The starting design was a 118-residue nanobody directed at an archaeal CBS domain-containing protein.

Target sequence: MEIVLEDKKVKDVMTVEVISVNISHPISKVISILSTRDVSGVVVVDNVGDVVGIISAMDIFKLFDGDKKVKLNYYAEDVMTPYTITIMPGADLYEAGRLMLENGIHRLVVTESPLRKRPIGIISSTDIIKEIKNLI

Starting nanobody: QVQLVETGGGLVQAGGSLRLSCATSGFTFRLNFVGWYRQAPGKERELVASILNPFNKEYADSVKGRFTISRDNAKNTISLEMNSLKPDDTAVYYCNIKSLLDLDDENWGQGTQVTVSS

A model of the two together, with the target as the first chain:
């Protein structure tokens, strides 16, 4: 049995509600968002709204640095995983899965344009796996 | 105008330590990878260490555990602490700043010589 992923586009499975913070927002704001919103990550944008990174729970766990105290004197830009890799909404799920694998990441920020990197969605490895299950 | 000036190079015996410093002016560290590259005679320039933020650092395999990169935003300086130096670490060391937003927006220092003798 084989399945074909070319007919499923990133825009069809991505989370459209993108919650973002500015690079200078305190990490406490990001923690609040992750704890109270049903999102897998918070997108970090610069002052013109372009994606520069993402913060997930695993990024917050970087603050667990070994003395059992968690210092919160950080901004979003200090803790984020930087993003140089985005994906267009018209890309297929095979391409999205390959990008995640090749770069060792579990989420991609979907951007409206290669030149203007405004975030319009997030697609996760879980989103792709759910779609594969639906095709089998 | 961005300017990068390396200091701290010199001659050291194998097993010794050096601390390189890069003074920057006309520049802020926000959203920039800052780091150190080196080039030995007859070889290509290679990454030694890079830092974007406190939780995003990269080291060449050949220097892991021996070299530590840091930056001081208040002093506008980037440092490379080099311990357990080997003759193979002999090279010109260059400070580098590269924009996260535009990887072609890149600036280099003039370099400082590090020589490790047996």

Residues are numbered sequentially along each chain, without an antibody numbering scheme. All structures and binding changes here come from a prediction model's assessment of each variant's interface, not from measurement.

The nanobody's CDR2 lay along target residues 77 to 82, which run from a helix into a loop. Its Asn53 hydrogen-bonded to the target backbone at Glu77, Asp78 and Met80, while Pro54 rested on Asp78, and Leu52 and Asn56 met Pro82. Beside them, Phe55 packed against the target's Lys62, Leu63, Tyr74 and Val79. In CDR1, Arg30 leaned on target Ile23 and formed a salt bridge with Glu77, and Leu31 touched target Ile23 and Val52. From CDR3, Leu100 reached target Val52 and Pro82.

## Step 1: R30E, L52D and N53H

Together, R30E, L52D and N53H were predicted to weaken binding severely, and the variant could not be placed reliably. Glu30 put a negative charge where arginine had paired with target Glu77, Asp52 replaced a nonpolar contact with target Pro82, and His53 removed the amide that had bonded to the target backbone. Any of these could have been responsible. The starting design remained the incumbent, the best so far.

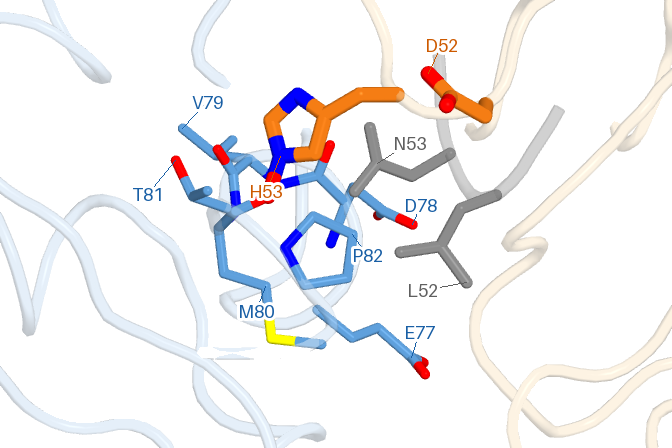
N53H and L52D near target residues Glu77 to Pro82, with old side chains in gray, new ones in orange and the target's residues in blue. Throughout, dashed lines are the polar contacts of just the one model drawn; the text goes by what most predictions agree on, which may be fewer bonds.

## Step 2: R30F, L31A and L101I

The combination of R30F, L31A and L101I was expected to hurt badly and was dropped. No dependable pose emerged. Phenylalanine could not keep the salt bridge to target Glu77, and alanine was probably too short to cover target Ile23 and Val52 as Leu31 had. Leu101 had only grazed target Asp46 and Val52, but the three effects could not be separated.

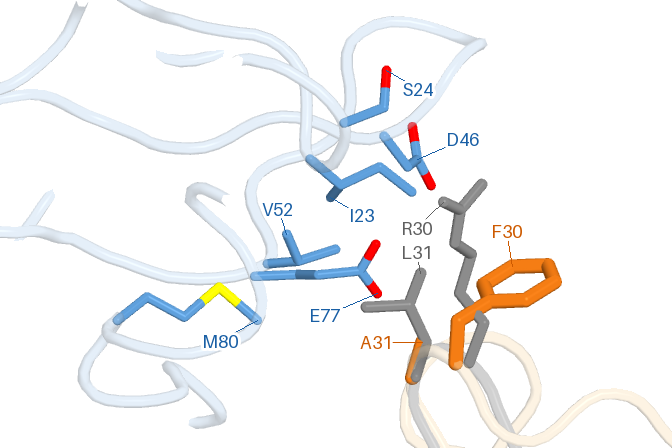
R30F and L31A overlaid on the earlier design's pose, near target Ile23, Val52 and Glu77.

## Step 3: N56F

N56F was predicted to strengthen binding greatly, and it became the incumbent. Asn56 had touched only target Pro82, whereas Phe56 covered Thr81 as well. Aromatic rings pack well against proline, so a broader nonpolar contact is the likely explanation. The binder's Arg30 also gained a hydrogen bond to target Ser24.

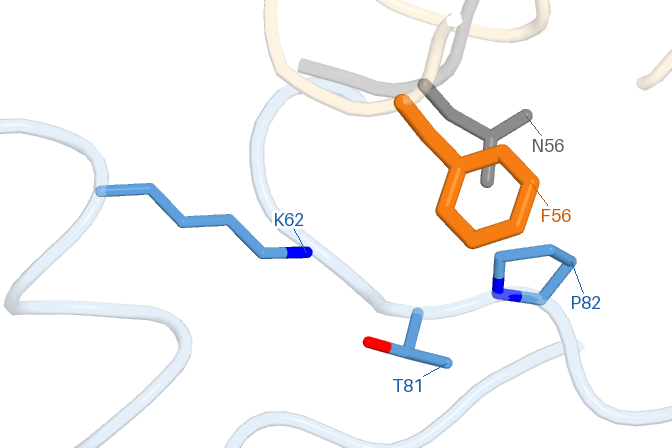
N56F with target Lys62, Thr81 and Pro82.

## Step 4: L100Y

With L100Y, predicted binding weakened sharply, so Leu100 stayed. The tyrosine kept leucine's contacts with target Val52 and Pro82, added packing on Tyr83, and hydrogen-bonded to the backbone of Val52 and Tyr83. Elsewhere, however, the binder's Phe33 lost Pro82, Phe56 lost Thr81 and Arg30 lost Ser24. The larger ring may have made its own contacts by displacing the rest of the interface.

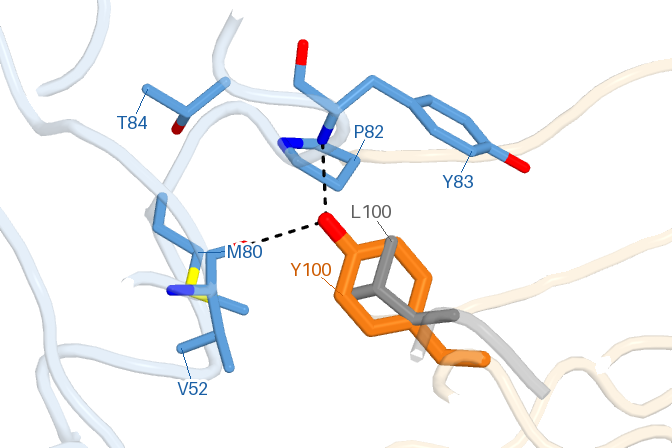
L100Y with target Val52, Pro82 and Tyr83.

## Step 5: R30S

R30S was expected to hurt considerably and was not kept. Serine hydrogen-bonded to target Glu77 but gave up arginine's salt bridge, its packing on Ile23 and Glu77, and its bond to Ser24. The binder's Phe56 also slipped off Thr81, although Asn53 gained a bond to the Asp78 backbone. In this background, the long arginine may have helped steady the pose.

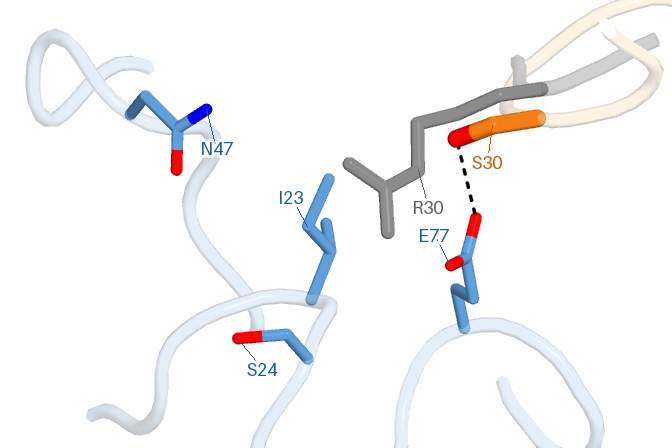
R30S with target Ile23, Ser24 and Glu77.

## Step 6: F33Y, F56N and L101R

Making F33Y, F56N and L101R at once was predicted to weaken binding, leaving the incumbent in place. Arg101 formed salt bridges with target Asp46 and Asp50, where leucine had made little contact. Against that, Tyr33 only brushed target Pro82, Asn56 gave up Thr81, and Arg30 lost its bond to Ser24. Undoing step 3 probably contributed, and could have masked a benefit from the new charge.

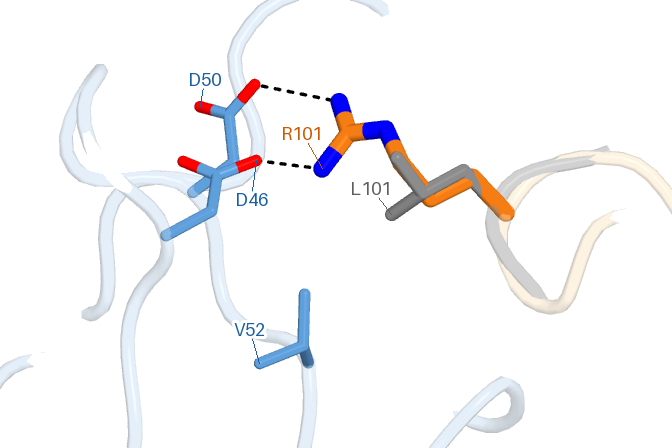
L101R with target Asp46, Asp50 and Val52.

## Step 7: L52R

For L52R, the prediction was much weaker binding, with no trustworthy pose, and the mutation was discarded. The binder's Leu52 had packed on target Pro82. A long, charged side chain was presumably a poor fit against that nonpolar ring.

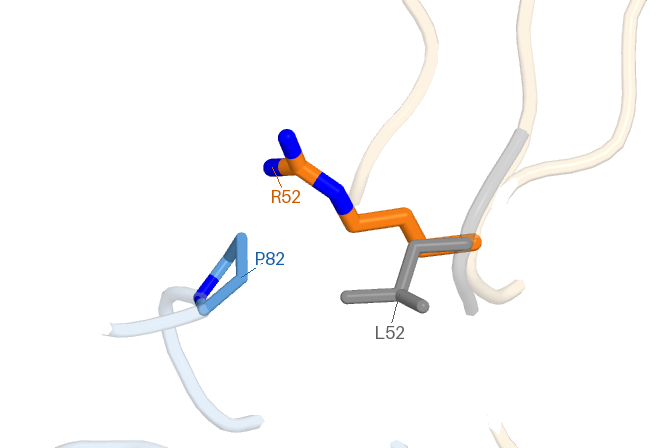
L52R overlaid on the earlier design's pose, next to target Pro82.

## Step 8: L52I

L52I was also expected to hurt greatly and was set aside. The variant had no reliable placement, so no new contacts could explain the result. Isoleucine is about as hydrophobic as leucine but branches closer to the backbone, which suggests that shape mattered beside target Pro82.

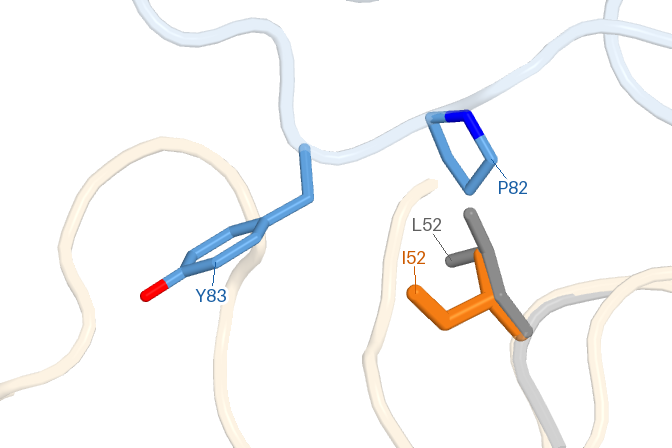
L52I with target Pro82 and Tyr83.

## Step 9: L52Y

A large loss of predicted binding followed L52Y, and leucine was retained. Tyr52 kept the contact with target Pro82 and extended to Met80. The binder's Asn53 gained a bond to the Asp78 backbone, while Arg30 lost its bond to Ser24. These changes do not account for so large a drop, though a poorly accommodated hydroxyl is one possibility.

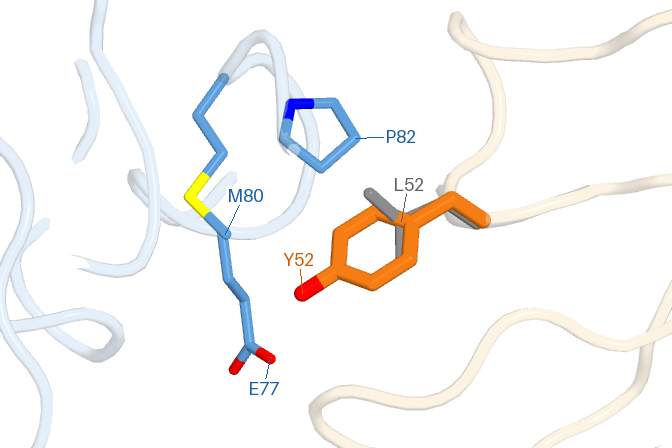
L52Y with target Glu77, Met80 and Pro82.

## Step 10: L31Y, P54R and L100F

L31Y, P54R and L100F were jointly predicted to weaken binding drastically, and none was kept. The pose was too uncertain to interpret. Both leucines had packed on target Val52, so two rings may have crowded that spot, while Arg54 removed the rigid proline that had rested on target Asp78.

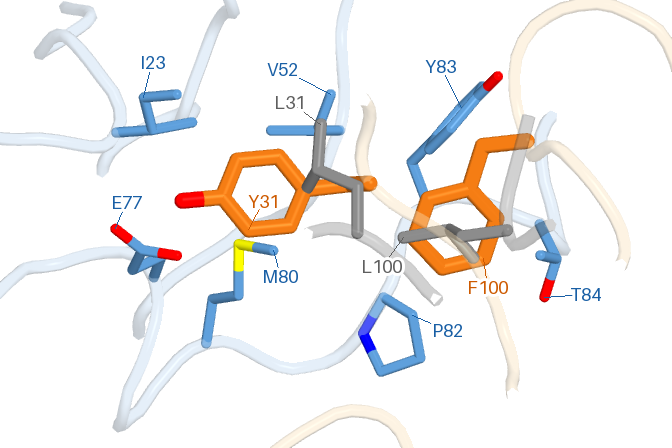
L100F and L31Y with target Ile23, Val52, Pro82 and Tyr83.

## Step 11: L31W, F33M and F56M

The trio of L31W, F33M and F56M was expected to do substantial harm and was rejected. Again, no credible pose was found. Tryptophan may have been too bulky for Leu31's place on target Ile23 and Val52, and flexible methionines replaced both rings that had packed on target Pro82. Their individual effects remained unknown.

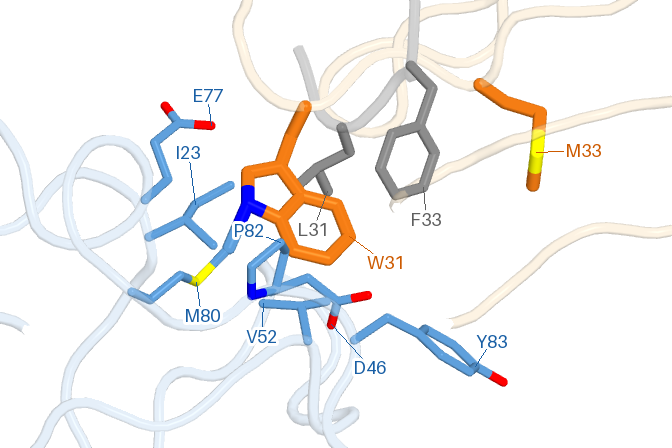
L31W and F33M with target Ile23, Val52 and Pro82.

## Step 12: L101K

L101K was predicted to strengthen binding and became the new incumbent. Leucine had scarcely reached target Asp46 and Val52. Lysine packed against both and against Asp50, forming salt bridges with the two aspartates. A positive charge evidently suited this acidic loop, consistent with the bridges Arg101 had made in step 6.

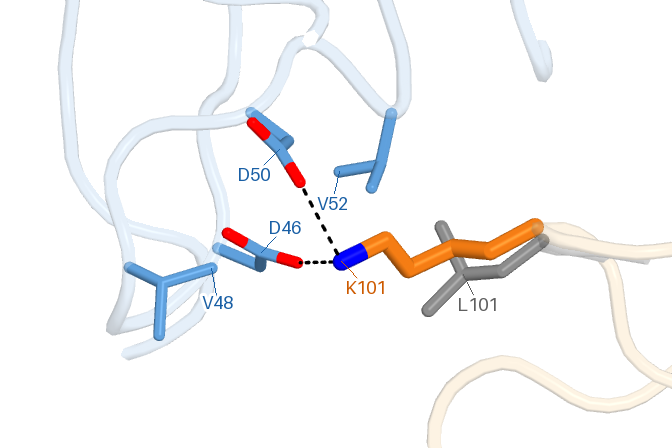
L101K with target Asp46, Val48, Asp50 and Val52.

## Step 13: R30S

Repeated on the new incumbent, R30S left predicted binding essentially unchanged, and Arg30 stayed. As in step 5, serine traded arginine's contacts with target Ile23, Ser24 and Glu77 for a hydrogen bond to Glu77. This time, the binder's Phe56 held on to Thr81. The backgrounds differed only by L101K, so the lysine's salt bridges may have made the arginine dispensable.

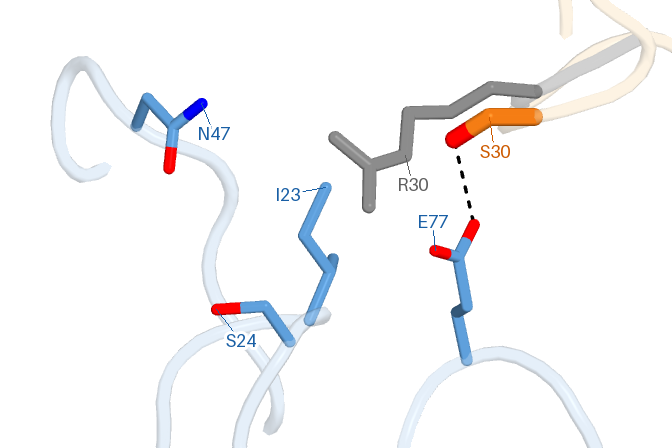
R30S with target Ile23, Ser24 and Glu77.

## Step 14: F33Y

F33Y was expected neither to help nor to hurt appreciably, and was not adopted. Tyrosine packed on target Pro82 as phenylalanine had. The ring seemed to supply the contact, with the hydroxyl finding no partner on the target.

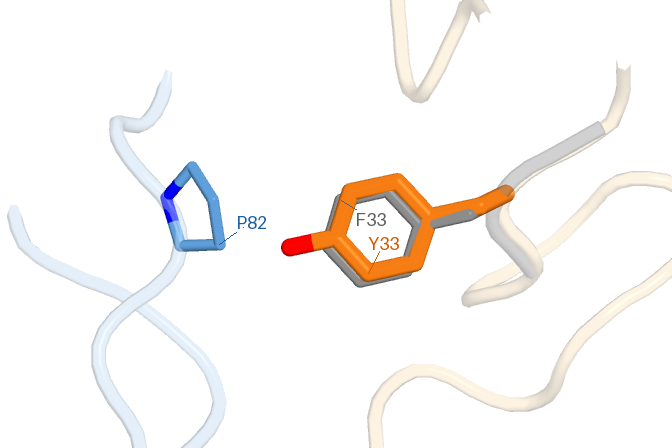
F33Y beside target Pro82.

## Step 15: R30S, L52F and L100V

Combined, R30S, L52F and L100V were predicted to strengthen binding, and all three were carried forward. Ser30 again hydrogen-bonded to target Glu77. Phe52 spread from Pro82 onto Met80, and the smaller Val100 kept leucine's contacts with target Val52 and Pro82. The binder's Phe33 gained Thr84 and Asn53 added a bond to the Asp78 backbone. Lys101 lost its packing on Asp46 but kept both salt bridges and gained a backbone hydrogen bond with target Lys117.

Phe52 touched the same residues as Tyr52 had in step 9, so the missing hydroxyl or the altered background may explain the contrast. No single mutation could be credited.

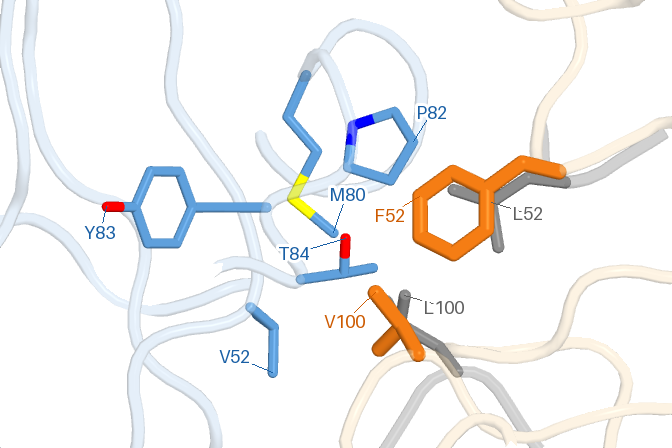
L100V and L52F with target Val52, Met80, Pro82 and Thr84.

## The final design

Step 15 gave the best design overall, with a confidently modelled interface and far stronger predicted binding than the start. It carried R30S, L52F, N56F, L100V and L101K.

Final nanobody: QVQLVETGGGLVQAGGSLRLSCATSGFTFSLNFVGWYRQAPGKERELVASIFNPFFKEYADSVKGRFTISRDNAKNTISLEMNSLKPDDTAVYYCNIKSVKDLDDENWGQGTQVTVSS

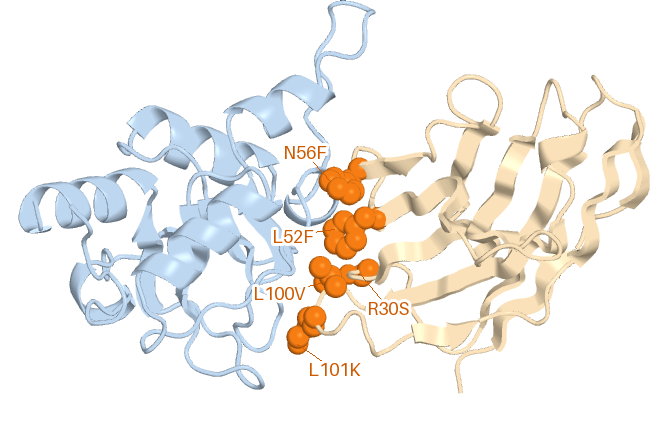
The whole final complex, with the target in pale blue, the binder in pale orange and side chains that differ from the start as orange spheres.

The predictions favored a nonpolar cluster around target Pro82, formed by the binder's Phe33, Phe52, Phe56 and Val100. Phenylalanine at binder position 56 gave the largest isolated gain, and position 33 accepted either phenylalanine or tyrosine. Position 52 was selective: leucine served, as did phenylalanine alongside other mutations, whereas arginine, isoleucine and tyrosine were each expected to hurt badly. Position 100 did best with leucine or valine.

They also favored lysine at binder position 101, facing target Asp46 and Asp50. With that in place, position 30 could meet target Glu77 through either arginine or serine. Every incumbent kept Asn53 bonded to the target backbone, Pro54 on Asp78, Leu31 on Ile23 and Val52, and Phe55 against Lys62, Leu63, Tyr74 and Val79. These are sensible to preserve, though the first three were changed only in combinations and Phe55 was never varied.

On this evidence, avoid charge at binder position 52, bulky rings at 100 and perhaps 31, and shortening Arg30 before the target's acidic loop is engaged.